# Designing an antibody Fv against a Paenibacillus HTH LytTR-type domain-containing protein

Target sequence: MITLSVTKDVNGQSGVVSLPIDEILYMQHSSGLRKVVVYTEDGTYYTTGPLSYWCTALNNSGFEFSVGDRTAAINVRKIVRMNDFFKTAYFNLNSKNGCMLSKIGYEDLKKQLGSAIENIVFN

Starting Fv, with heavy (HC) and light (LC) chains each numbered sequentially: VH: EVQLVESGAEVKKPGSSVKVSCKASGYTFNNYIIHWVRQAPGQGLEWMGGIVPIYGEAYYAQKFQGRVTITADESTSTAYMELSSLRSEDTAVYYCARHGPNTDPVLIVWGQGTTVTVSS VL: QSALTQPASVSGSLGQSVTISCTGTSSDVGNLKYVSWYQQHPGKAPNLMIYETTRASGVSNRFSGSKSGNTASLTISGLQAEDEADYYCSSAVSIEKFVFGGGTKLTVL

All structures and binding outcomes here are computed, not measured.

## Round 1

Q: How do HC His99 to Gln, HC Thr103 to Ser and LC Ser94 to Asn change affinity?

A: They probably lower it. In the parent, the best design so far, HC His99 rests against target Phe86, HC Thr103 meets target Tyr90, and LC Ser94 grazes target Phe85. The variant cannot be placed reliably, so its contacts are unknown.

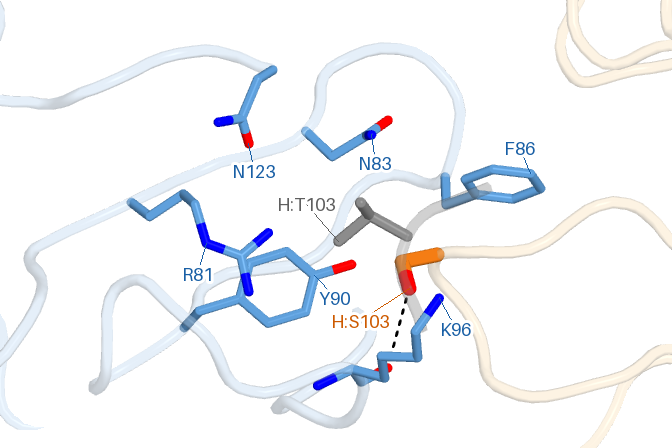
HC Thr103 to Ser near target Phe86, Tyr90 and Lys96, with the old side chain gray, the new orange and the target blue. These views use one predicted model apiece and draw its polar contacts as dashes; the text follows the consensus of the predictions, so the two can differ.

## Round 2

Q: Would you expect HC Glu57 to Asp, HC Tyr59 to Phe and LC Ala92 to Ser to improve on the parent?

A: No, a large step backward is predicted. HC Glu57 hydrogen-bonds to the backbone of target Lys103, which the shorter Asp might not reach. LC Ser92 would also put a polar group beside target Phe85. Without a dependable pose, both explanations are guesses.

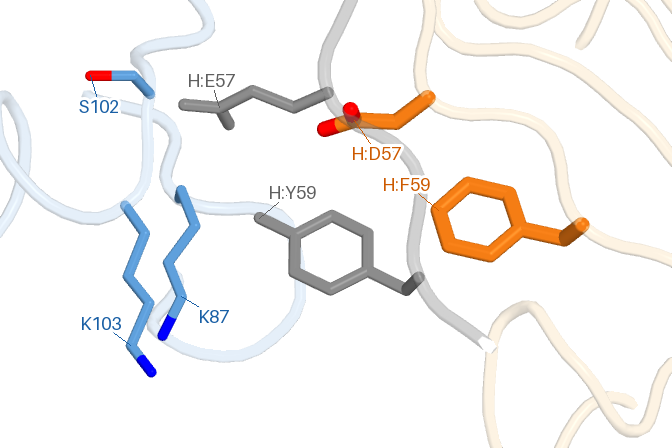
HC Glu57 to Asp and Tyr59 to Phe, with target Lys87, Ser102 and Lys103.

## Round 3

Q: Do HC Glu57 to Gln, HC His99 to Tyr and LC Ser94 to Val leave the target bound more firmly?

A: No, much less firmly, by prediction. Gln removes a negative charge near target Lys103, and Tyr may crowd target Phe86, but the modelled complex is too uncertain to tell.

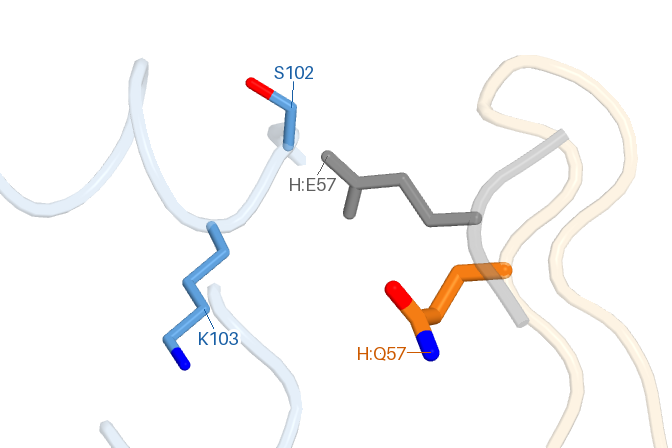
HC Glu57 to Gln, with target Ser102 and Lys103.

## Round 4

Q: Is combining HC Asn31 to Gln, HC Val106 to Gly and LC Ala92 to Tyr an improvement or a regression?

A: A predicted improvement, and this becomes the parent. HC Asn31 only brushes target Met100, whereas the longer Gln hydrogen-bonds to target Gln28. LC Tyr92 keeps the contact with target Phe85 while offering a broader surface, and HC position 106 has no lasting contact either way. The gains apparently outweigh the lost packing of HC Thr103 against target Tyr90 and HC Pro105 against target Phe85.

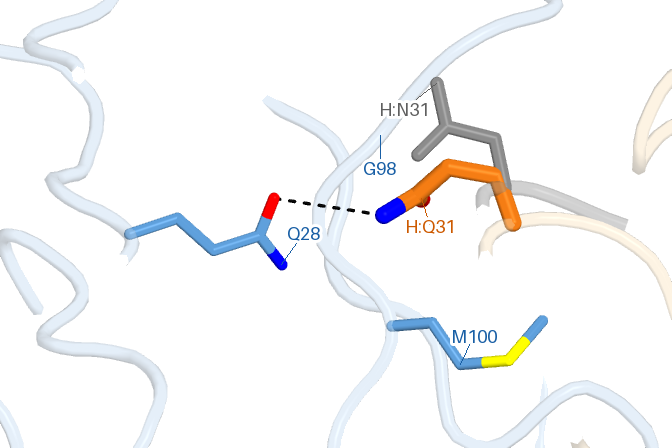
HC Asn31 to Gln, with target Gln28, Gly98 and Met100.

## Round 5

Q: How would you rate HC Tyr55 to His, Pro101 to Glu and Pro105 to Leu?

A: Very harmful, most likely. HC Tyr55, in CDR-H2, lies against target Asp69, Met100, Leu101 and Ser102 and hydrogen-bonds to the Met100 backbone. The smaller His retains only Ser102. HC Glu101 hardly reaches target Lys96 despite their opposite charges, while HC Leu105 preserves the contact with target Phe86.

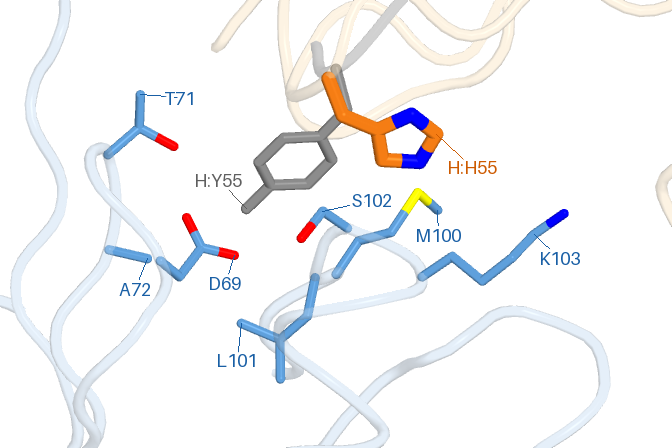
HC Tyr55 to His, with target Asp69, Met100, Leu101 and Ser102.

## Round 6

Q: How do HC Asn30 to Pro, HC Pro101 to Val and LC Ser94 to Asn change affinity?

A: They probably lower it, though the contacts do not explain why. HC Val101 meets target Lys96 as Pro does, LC Asn94 grazes target Phe85, and HC position 30 has no stable contact before or after.

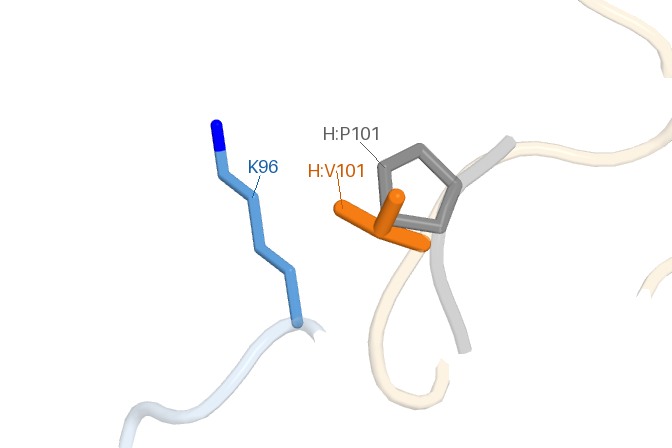
HC Pro101 to Val, with target Lys96.

## Round 7

Q: Would you expect HC Glu57 to Asp, HC Asn102 to Val and LC Ile95 to Asn to improve on the parent?

A: No, the prediction is a large step backward. HC Asn102 contacts target Phe86 and pairs backbones with target Lys96, while LC Ile95 covers target Phe85. A polar Asn may suit the Phe85 ring poorly, but no trustworthy pose emerges to check this.

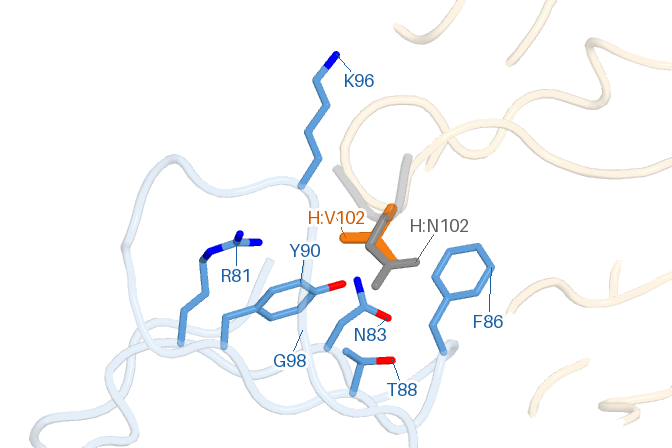
HC Asn102 to Val, with target Phe86, Tyr90 and Lys96.

## Round 8

Q: Do HC Tyr55 to Leu, Glu57 to Val and Pro101 to Val leave the target bound more firmly?

A: No, less firmly, as modelled. HC Leu55 lacks the hydroxyl of Tyr, loses the hydrogen bond and packs only against target Leu101. HC Val57 gives up light contacts with target Ser102 and Lys103, and HC Val101 just skims target Lys96. The binder shifts, bonding HC Glu74 to target Ser30 but pulling HC Ile33 off target Phe86.

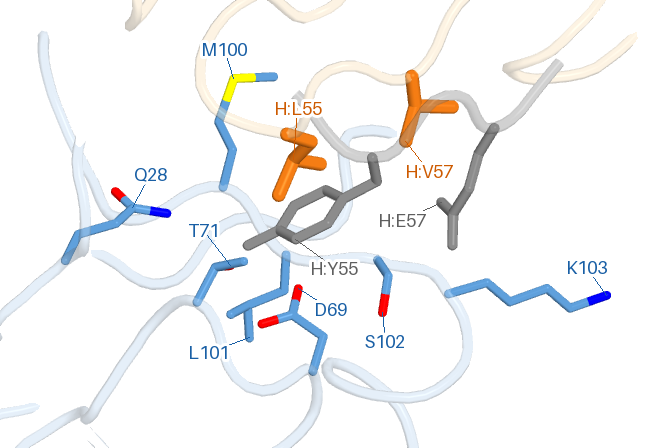
HC Tyr55 to Leu and Glu57 to Val, with target Met100, Leu101, Ser102 and Lys103.

## Round 9

Q: How would you rate HC Phe29 to Ser, His99 to Gln and Pro101 to Val?

A: Highly beneficial, most likely, and this becomes the parent. In CDR-H3, Gln99 settles against target Phe86, which His only brushes. HC Val101 trades target Lys96 for the hydrophobic Phe86 and Met100, and its backbone hydrogen-bonds to target Tyr90. HC Ile33 also gains target Met100, and HC Asn102 bonds to the target Gly98 backbone.

Both CDR-H3 mutations appear in earlier losing variants, so context seems to matter. HC Ser29 has no steady contact and might help by reshaping the loops, but its effect is not isolated.

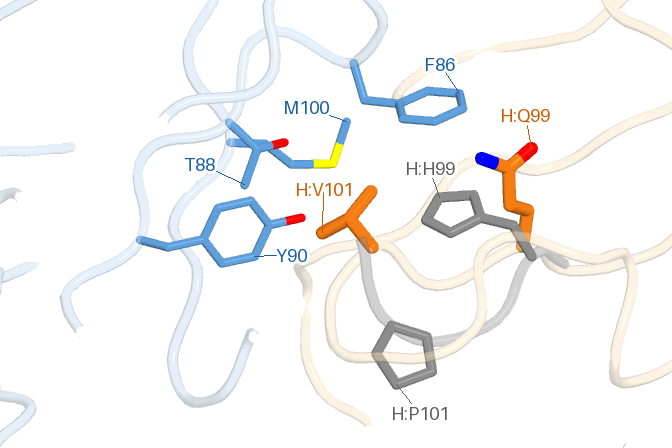
HC Pro101 to Val and His99 to Gln, with the old binder overlaid on the new pose, near target Phe86, Tyr90 and Met100.

## Round 10

Q: Is combining HC Ile33 to Val, LC Tyr92 to Met and LC Ser94 to Arg an improvement or a regression?

A: A large predicted regression. Shortening HC Ile33 loses target Phe86 and Met100, and HC Gln99 and Val101 also leave Phe86. LC Met92 still meets target Phe85 and Phe86, and LC Arg94 leans on Phe85. New salt bridges, from HC Asp104 to target Lys96 and LC Glu96 to target Lys87, apparently cannot replace the lost packing.

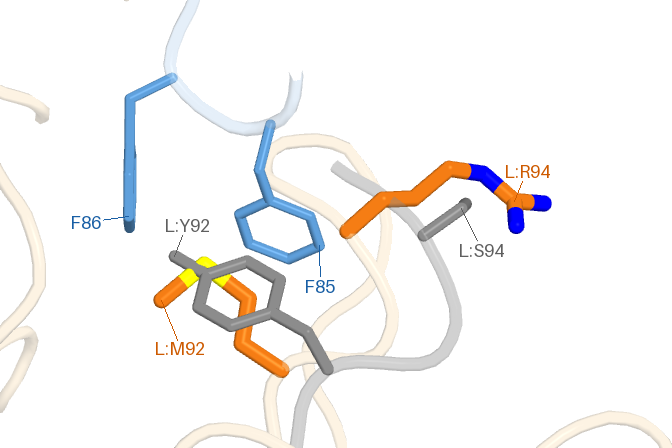
LC Tyr92 to Met and Ser94 to Arg, with target Phe85 and Phe86.

## Round 11

Q: How do HC Thr103 to Glu, LC Tyr34 to Leu and LC Glu96 to Tyr change affinity?

A: They probably lower it. In CDR-L1, Leu34 still covers target Phe85 and Phe86 but cannot make Tyr's hydrogen bonds to target Asn83 and the Asn123 backbone. That may cost more than LC Tyr96 gains against target Lys87 and Lys103. HC position 103 only grazes target Ser95 either way.

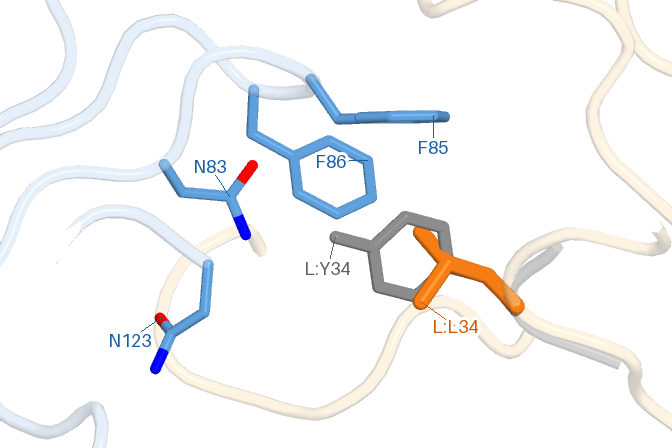
LC Tyr34 to Leu, with target Asn83, Phe85, Phe86 and Asn123.

## Round 12

Q: Would you expect HC Gln31 to Asn, Tyr55 to Asn and Thr103 to Ser to improve on the parent?

A: No, a large step backward is computed. HC Asn31 stays well connected, bonding to target Tyr26, Gln28 and the Met100 backbone, and HC Ser103 remains peripheral. The likelier cause is HC Asn55, which keeps only target Ser102 from Tyr's broad footprint.

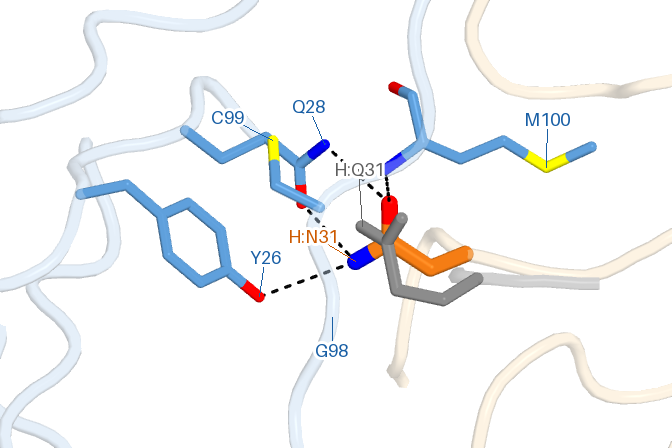
HC Gln31 to Asn, with target Tyr26, Gln28 and Met100.

## Round 13

Q: Do HC Ile54 to Asn, Tyr55 to Leu and Gln99 to Met leave the target bound more firmly?

A: No, far less firmly, by prediction. HC Asn54 loosens against target Gln28, HC Leu55 touches target Met100 and Leu101 without a hydrogen bond, and HC Glu57 lets go of target Lys103. Since HC Met99 retains target Phe86, the damage seems centred on CDR-H2.

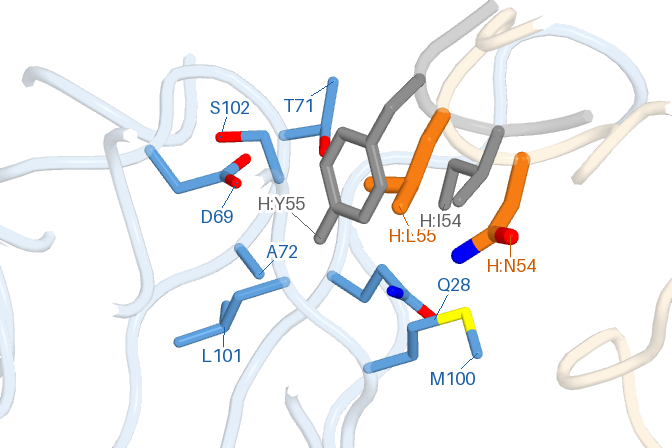
HC Tyr55 to Leu and Ile54 to Asn, with target Gln28, Asp69, Met100 and Leu101.

## Round 14

Q: Is combining HC Tyr32 to Trp, Gln99 to Ser and Asn102 to Val an improvement or a regression?

A: A predicted regression. HC Ser99 seems too short to reach target Phe86, and HC Trp32 loses a faint contact with target Met100. HC Val102 exchanges a hydrogen bond for packing against target Tyr90, Asn97 and Gly98. HC Ile33 also leaves target Met100, and HC Val101 loses its bond to target Tyr90.

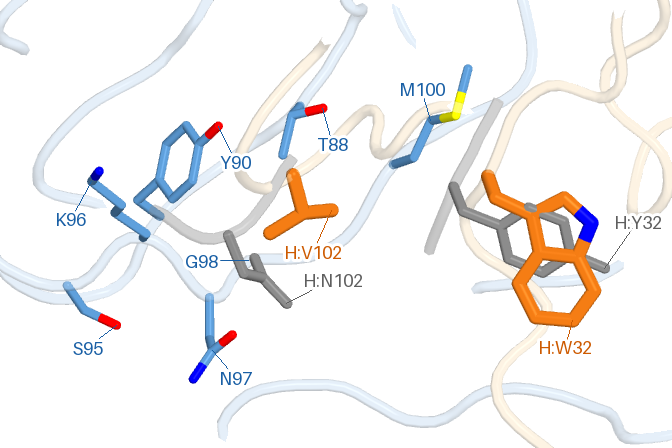
HC Asn102 to Val and Tyr32 to Trp, with target Tyr90, Asn97, Gly98 and Met100.

## Round 15

Q: How would you rate HC Gln31 to Asn, Tyr55 to Ser and Gln99 to Ser?

A: Very harmful, most likely. Neither small serine holds a target contact, and the hydrogen bonds from HC Val101 and Asn102 disappear. HC Asn31 bonds to the backbone of target Gly98 and Met100, which seems too little to compensate.

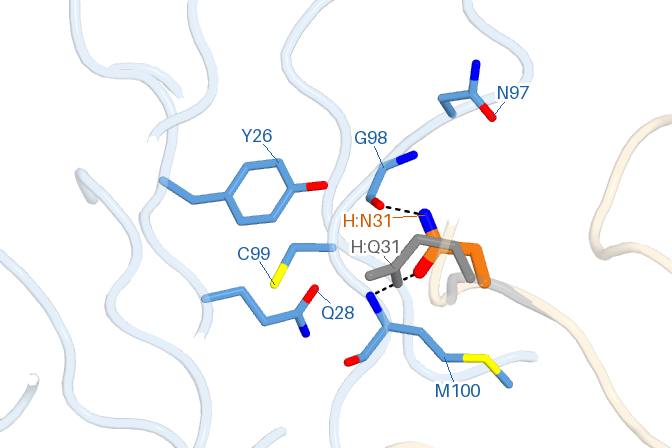
HC Gln31 to Asn, with target Gln28, Gly98 and Met100.

## What this target wants

The best design comes from round 9 and is predicted to bind far better than the start, with moderate confidence in its interface. It carries HC Ser29, Gln31, Gln99, Val101 and Gly106, plus LC Tyr92.

Final sequence: VH: EVQLVESGAEVKKPGSSVKVSCKASGYTSNQYIIHWVRQAPGQGLEWMGGIVPIYGEAYYAQKFQGRVTITADESTSTAYMELSSLRSEDTAVYYCARQGVNTDPGLIVWGQGTTVTVSS VL: QSALTQPASVSGSLGQSVTISCTGTSSDVGNLKYVSWYQQHPGKAPNLMIYETTRASGVSNRFSGSKSGNTASLTISGLQAEDEADYYCSSYVSIEKFVFGGGTKLTVL

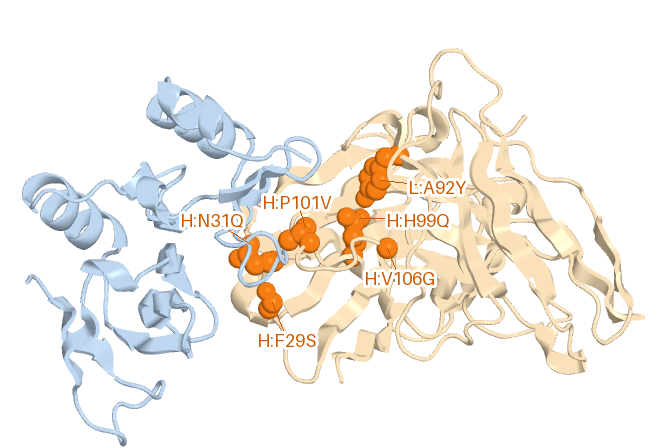
The final complex, with the target pale blue, the binder pale orange and side chains that differ from the start as orange spheres.

The predictions favor close, largely hydrophobic packing around target Phe85, Phe86 and Met100. HC Ile33 and Val101 bridge Phe86 and Met100, with HC Gln99 and Pro105 also against Phe86. LC Tyr34 and Tyr92 cover both rings, and LC Ile95 adds to Phe85.

Around that core, they favor side chains that both pack and hydrogen-bond: HC Tyr55 to the target Met100 backbone, HC Gln31 to target Gln28, HC Glu57 to the target Lys103 backbone, and LC Tyr34 to target Asn83.

They disfavor replacing HC Tyr55 or Glu57, shrinking HC positions 33 or 99, and trading core packing for salt bridges. Because every round combines mutations, these single-position preferences remain inferences.